# Designing a minibinder against an antibiotic biosynthesis monooxygenase

The target is an antibiotic biosynthesis monooxygenase from Undibacterium.

Target sequence: MFASGYYMTAELRIKDETRVDETLAALLKLASITRTEPGCRLFMLHQDVIDKQHLFLWEGWDNESALATHLAAPHTQTYFALDLTEVLLNVGTAALL

Starting binder sequence: MTARELLERTERKFDEVRRRYREELGGSGSDEPAYYLIMDQLSQIEARLRRAARLTDDDDVRAALDAAEGRAERFSDEIERRRREQ

Computed backbone of the complex, before any changes:
């Protein structure tokens, strides 16, 4: 059966090659807090095995409102303010169940 | 989907996002979730246009994609500036 939800796939680039480990730590902290949000179904960070500055983020939300709440959340805004990553791709997707 | 078709659909989405901004945030009220959702939708538009521009071999289409990205970016910058002034 089809499950409702709002999913996002993003590709990120770590801006400073000398700060890869620092950036991963910040993103993993964001991910751990984000997974505790009631409307979060999925928040997974993957790193390209060849290009260590290239990351994939897989997100699932109950609905658009849950995503909006996440975007406004202090932990999310704190990460954005660090300005550590560039968005290469950010697309909304529908689950094909 | 061709790059020209992508541009066309993305421009329609950009029009929708601009209307949503005017309707939901055009007044003096503050709605942080709606604001950030609109910013995220603009980010989606910009990223799609950048990728399409990188992939197309057509110089005229690439120029149009770059121009469209620029318009979305300027709109994003403008609404961010307006929010900071509130």
């Amino acid at each position: 059966m089809f499950a409702s939800g709002y999913y996002m796939t993003a590709e990120l680039r770590i801006k400073d090659e000398t700060r890869v480990d620092e950036t991963l730590a910040a993103l993993l902290k964001l991910a751990s807090i984000t997974r505790t949000e009631p409307g979060c179904r999925l928040f997974m960070l993957h790193q390209d095995v060849i290009d260590k500055q290239h990351l994939f983020l897989w997100e699932g939300w109950d609905n658009e409102s849950a995503l909006a709440t996440h975007l406004a959340a202090p932990h999310t805004q704190t990460y954005f303010a660090l300005d550590l990553t560039e968005v290469l791709l950010n697309v909304g997707t529908a689950a094909l169940l | 989907m061709t790059a020209r078709e992508l541009l066309e659909r993305t421009e329609r989405k950009f029009d929708e996002v601009r209307r949503r901004y005017r309707e939901e945030l055009g007044g003096s009220g503050s709605d942080e979730p709606a604001y950030y959702l609109i910013m995220d939708q603009l980010s989606q538009i910009e990223a799609r246009l950048r990728r399409a521009a990188r992939l197309t071999d057509d110089d005229d289409v690439r120029a149009a994609l770059d121009a469209a990205e620029g318009r979305a970016e300027r709109f994003s910058d403008e609404i961010e500036r307006r929010r900071r002034e509130q």

All structures and binding outcomes here are computed predictions, with no affinity measurements behind them.

## The ends of the binder's helix 2 face

What do Tyr36Leu and Arg51Ala, both in helix 2, do to the starting binder, the first parent?

Prediction: They make it a much poorer predicted binder. In the parent, Tyr36 rests against the target's Leu71, Ala72 and Gln77 and hydrogen bonds to Gln77. Arg51 forms a salt bridge with target Glu11 and touches Leu89. The replacements can supply neither polar interaction, and no reliable complex emerges, so the parent stays.

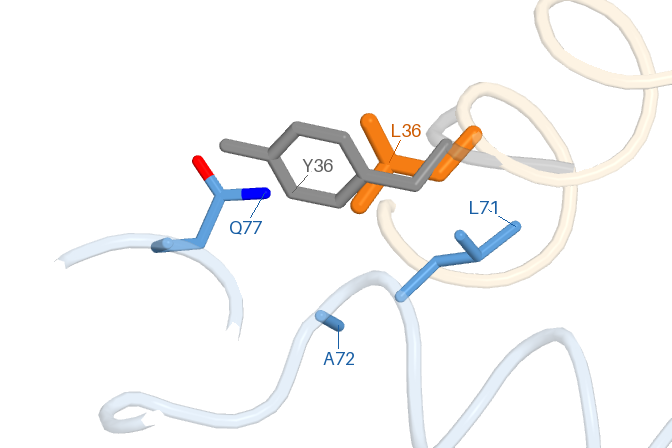
Tyr36Leu beside target Leu71, Ala72 and Gln77, with the old side chain gray, the new one orange and target residues blue. Dashes in these pictures mark polar contacts in a single prediction; the text follows the consensus of the predictions, so the two can differ.

How does the parent fare with Glu32Asn and Arg48Asn?

Prediction: This design is a poorer predicted binder. Position 32 loses its faint contact with target Ala72. Arg48 lay against target Val91, whereas the shorter asparagine only grazes Leu89, Asn90 and Val91. Binder Ala47 gains target Val87, but Pro33 and Leu37 leave target Ala68 and Tyr36 loses its hydrogen bond, suggesting that the helix shifts.

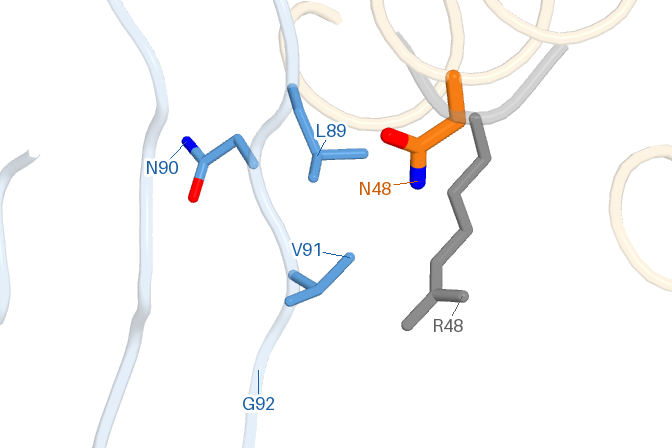
Arg48Asn beside target Leu89, Asn90, Val91 and Gly92.

What about Tyr36Lys with Arg51Glu?

Prediction: The result is a far poorer predicted binder. No dependable pose is found. Lysine lacks the broad ring that covered target Leu71 and Ala72, while glutamate would put a negative charge near target Glu11. Either could be costly.

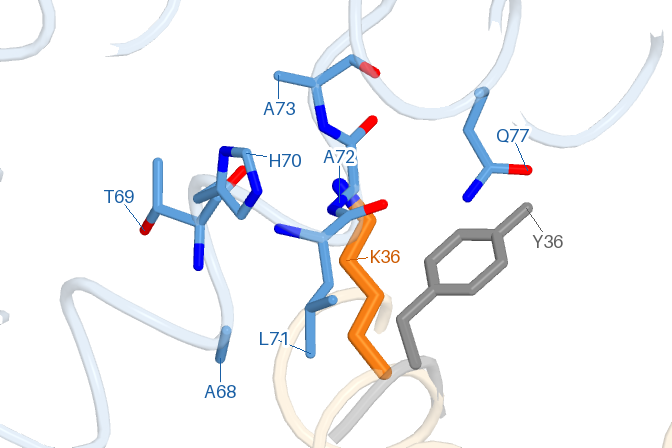
Tyr36Lys laid onto the parent's pose, near target Leu71, Ala72 and Gln77.

## The middle of helix 2 and its flanks

What follows from Asp40Glu and Arg50Tyr?

Prediction: A poorer predicted binder follows. Glu40 keeps aspartate's contact with target Leu71 and hydrogen bond to Asn90, and also reaches Met8. Tyr50 loses arginine's light touch on target Val87. Binder Gln44 gives up target Met8 and its bond to the Gly92 backbone, bonding to Tyr6 and Asn90 instead, and Arg48 leaves target Val91. The longer acid may displace its neighbors.

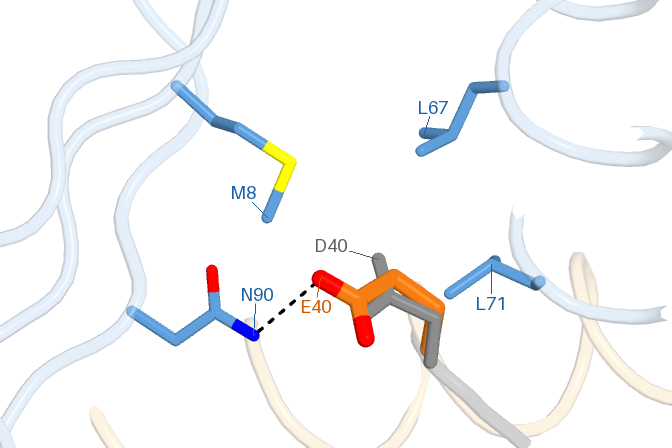
Asp40Glu among target Met8, Leu67, Leu71 and Asn90.

How do the greasier side chains of Gln44Leu and Ala47Trp fare?

Prediction: They give a much poorer predicted binder. Gln44 sat against target Met8 and Asn90 and bonded to the Gly92 backbone, which a leucine side chain cannot do. Ala47 lay against target Leu89, where tryptophan may not fit. The design has no reliable pose in which to check either idea.

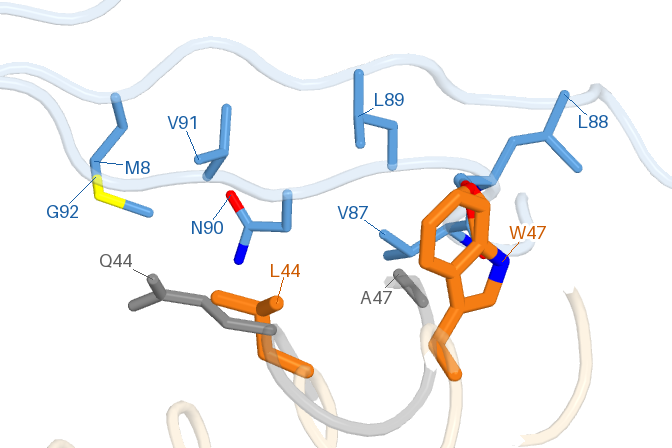
Gln44Leu and Ala47Trp beside target Met8 and the stretch from Val87 to Gly92.

What is the effect of Glu32Tyr with Arg50Glu?

Prediction: This too is a far poorer predicted binder. Glu32 only brushed target Ala72, and Arg50 only brushed target Val87, yet the modelled complex becomes unreliable. Such light contacts do not explain the loss.

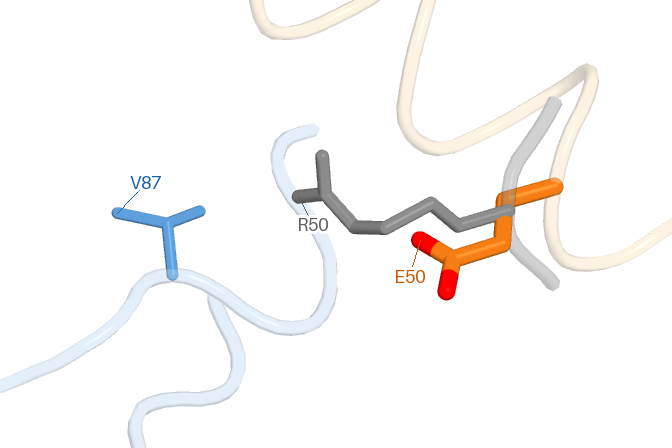
Arg50Glu beside target Val87.

## Helix 2 and the neighboring helices

Where does Arg20Asn in helix 1, paired with Tyr36Gln, leave the design?

Prediction: It ends up a poorer predicted binder. Asn20 loses the salt bridge with target Glu64. Gln36 still touches target Leu71 and Ala72 but loses Gln77. Binder Glu32 settles against target Ala72 and Gln44 bonds to target Tyr6, while binder Leu37, Arg48 and Arg51 lose target Glu64, Val91 and Glu11, respectively. The disturbance appears to spread along the helix.

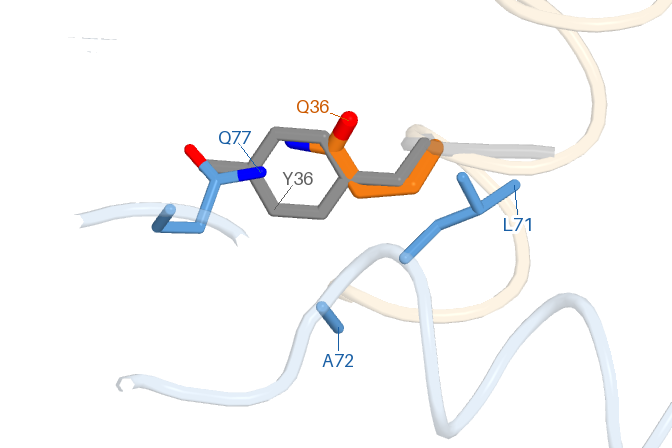
Tyr36Gln beside target Leu71, Ala72 and Gln77.

What happens with Tyr36Ile and Arg48Phe?

Prediction: Together they yield a much poorer predicted binder. No trustworthy pose remains. Isoleucine cannot reproduce tyrosine's bond to target Gln77, and phenylalanine puts a rigid ring where a flexible, charged chain met target Val91. Hydrophobicity alone does not seem to satisfy this pair of sites.

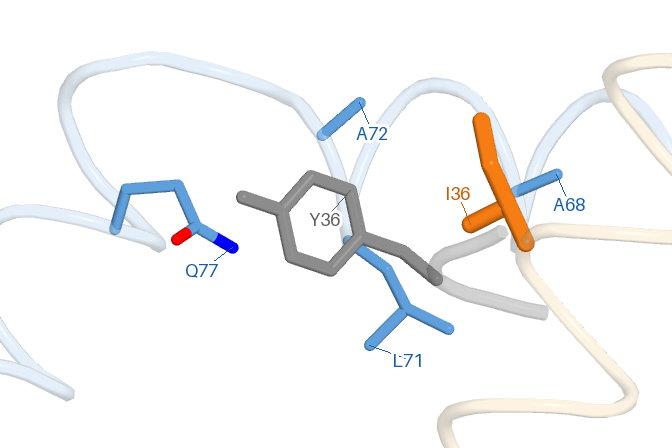
Tyr36Ile beside target Ala68, Leu71, Ala72 and Gln77.

How does Leu49Ala in helix 2 fare with Arg83Lys in helix 3?

Prediction: The design is a better predicted binder and becomes the parent. Neither position holds a steady target contact before or after, and binder Arg20 even loses its salt bridge with target Glu64. The contacts do not account for the gain, though a change in the binder's own helix packing might.

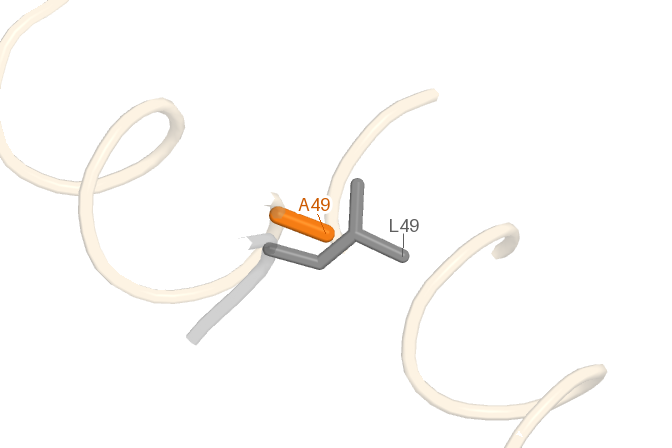
Leu49Ala, with no target residue close enough to be drawn.

## Along helix 2, facing the target's helices and strands

What do Glu32Phe and Arg48Glu do to this new parent?

Prediction: They turn it into a far poorer predicted binder. A ring replaces the acid that skimmed target Ala72, and the side chain that lay on target Val91 becomes shorter and opposite in charge. With no reliable pose, their separate effects are unknown.

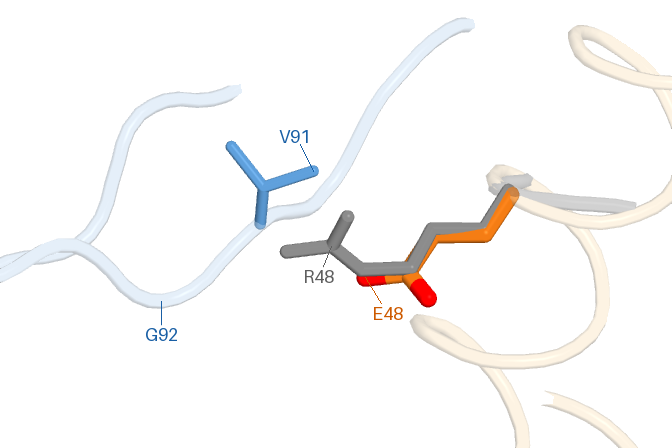
Arg48Glu laid onto the parent's pose, near target Val91 and Gly92.

And Ala34Leu together with Ala47Gly?

Prediction: Here the outcome is a better predicted binder, and both mutations carry forward. Position 34 has no steady target contact in either form. Ala47 rested on target Leu89, while glycine only skims Leu88 and Leu89, and binder Arg20 regains target Glu64. Glycine usually destabilizes a helix, but here it may allow a closer approach to the strand, consistent with the earlier tryptophan design. Leu34 could also contribute.

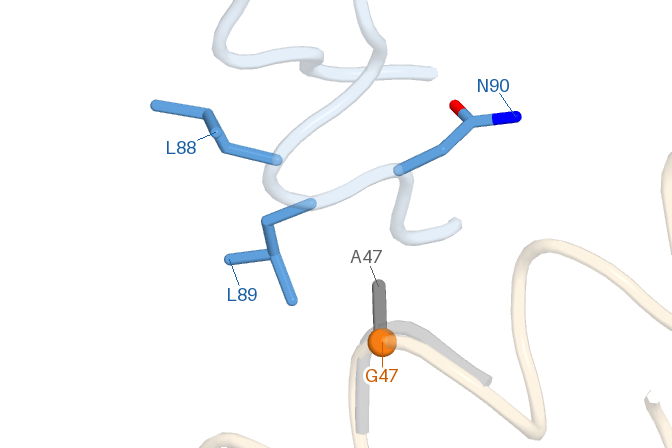
Ala47Gly beside target Leu88, Leu89 and Asn90.

What comes of Pro33Gly and Arg51Trp?

Prediction: A much poorer predicted binder results. Pro33 nestled against target Ala68 and Ala72, which glycine hardly reaches. Trp51 keeps neither the salt bridge with target Glu11 nor the contact with Leu89. Binder Leu37 also loses target Ala68, and Gln44 loses target Met8. Both ends of the binding face seem to loosen.

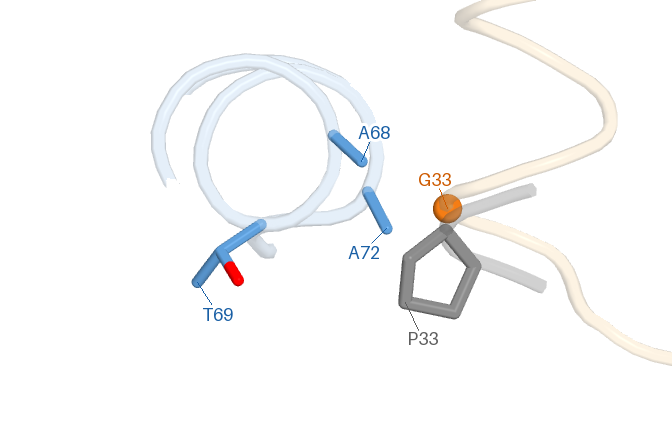
Pro33Gly beside target Ala68, Thr69 and Ala72.

How do Met39Leu and Gln44Glu compare with the parent?

Prediction: The pair gives a better predicted binder, which takes over as parent. Position 39 makes no steady target contact either way. In the previous parent, Gln44 touched target Met8 and Asn90. Glu44 instead lies against Asn90 and Val91 and hydrogen bonds to the Gly92 backbone, as binder Arg48 now does too. A carboxylate suits a backbone NH, so these bonds plausibly help, although Leu39 may share the credit.

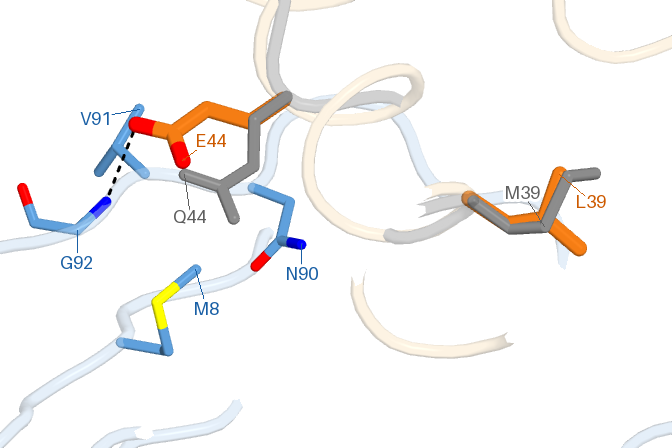
Met39Leu and Gln44Glu, shown with target Met8, Asn90, Val91 and Gly92.

What changes with Asp40Gln and Arg51Phe?

Prediction: The design becomes a poorer predicted binder. Gln40 touches target Leu71 and Asn90 but lacks aspartate's hydrogen bond to Asn90. Phe51 loses the salt bridge with target Glu11 and finds no steady partner. As with Glu40, the extra length at position 40 may fit less well.

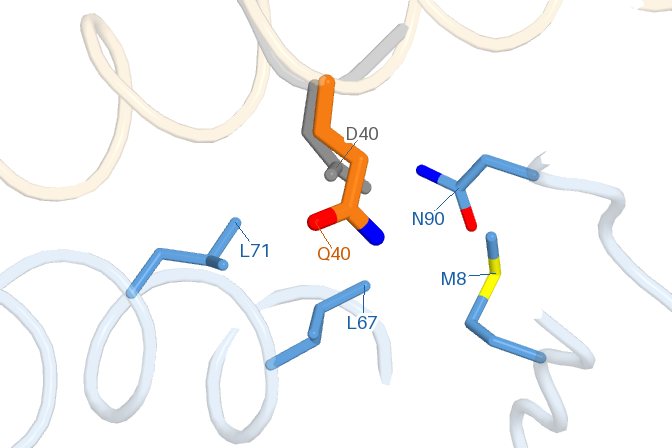
Asp40Gln among target Met8, Leu67, Leu71 and Asn90.

What if Leu34Ala restores the original residue, alongside Arg51Ser?

Prediction: That makes a poorer predicted binder. Position 34 still has no steady target contact, and serine, short and uncharged, loses target Glu11. The missing salt bridge is a likely cause, but the reversal may also matter within the binder.

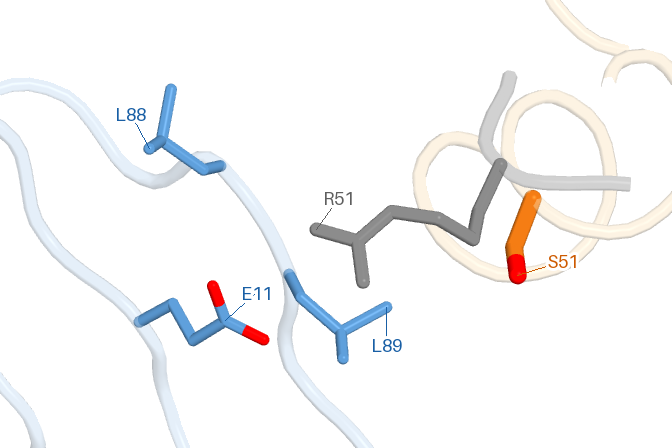
Arg51Ser near target Glu11, Leu88 and Leu89.

How does the parent take Ser43Val and Arg48Gln?

Prediction: It becomes a far poorer predicted binder. Val43 sits against target Val87, which serine only grazed. However, Gln48 loses both target Val91 and the Gly92 backbone bond, and binder Arg51 parts from target Glu11. One added hydrophobic contact apparently cannot offset these losses.

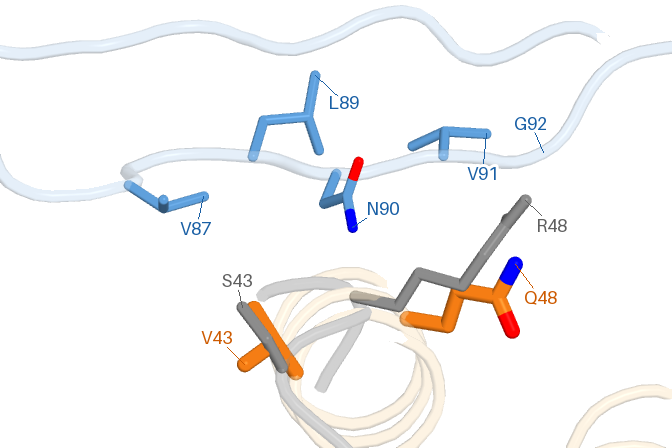
Ser43Val and Arg48Gln beside target Val87, Leu89, Asn90, Val91 and Gly92.

What do Arg20Tyr and Pro33Thr bring?

Prediction: They bring a much poorer predicted binder, and the parent stays. Tyrosine cannot form a salt bridge with target Glu64, and threonine lacks the ring that fitted against target Ala68 and Ala72. No reliable pose is found. An earlier design improved without that salt bridge, so its loss alone is an unlikely explanation.

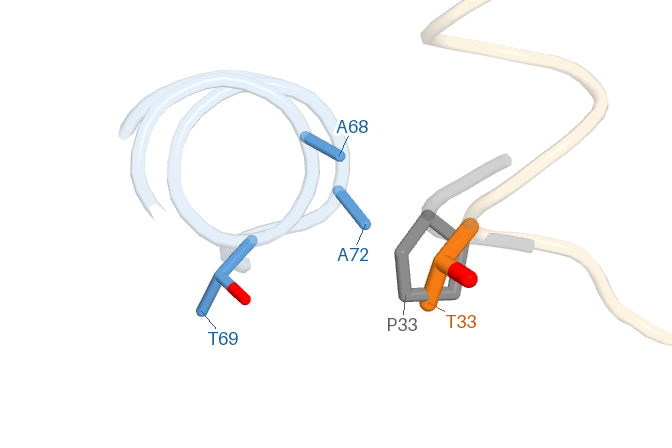
Pro33Thr laid onto the parent's pose, near target Ala68, Thr69 and Ala72.

## The whole interface

The best design carries Ala34Leu, Met39Leu, Gln44Glu, Ala47Gly, Leu49Ala and Arg83Lys. It is a far better predicted binder than the start, with a confidently modelled interface.

Final binder sequence: MTARELLERTERKFDEVRRRYREELGGSGSDEPLYYLILDQLSEIEGRARRAARLTDDDDVRAALDAAEGRAERFSDEIERRKREQ

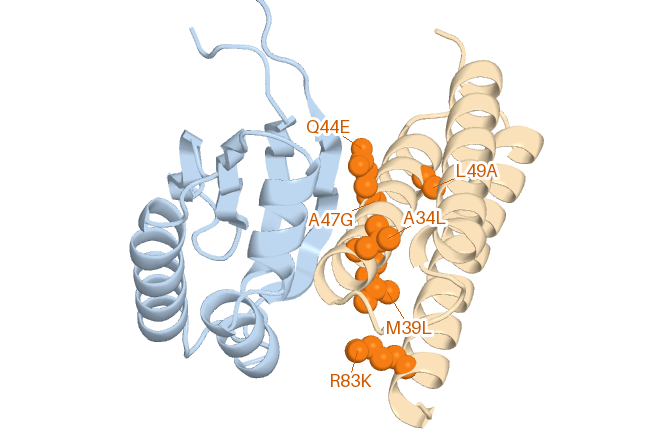
The final complex, with the target pale blue, the binder pale orange and side chains that differ from the start as orange spheres.

Because the mutations came in pairs, preferences at single positions remain inferences. Against the target's helices, the predictions favor compact Pro33 on Ala68 and Ala72, and Tyr36 with a ring for Leu71 and Ala72 and a hydrogen bond to Gln77. Binder Leu37, covering target Glu64, Leu67 and Ala68, and binder Gln41, bonding to Glu64, were never varied. Arg20 also pairs with target Glu64, though that bridge appears less essential.

Along the target's strands, the predictions favor polar side chains of suitable length: short Asp40 for Asn90, Glu44 and long Arg48 for Val91 and the Gly92 backbone, and positive Arg51 for Glu11. Binder Arg50 bonds to the backbone of target Val87 and Leu88 in the final model, and position 47 seems best kept tiny.

The predictions argue against bulk at binder position 47, longer side chains at 40, and replacing Pro33, Tyr36 or the arginines at 48, 50 and 51. Every design that changed Arg20 or Glu32 also fared worse. Positions away from the target deserve attention too, since each improvement included at least one.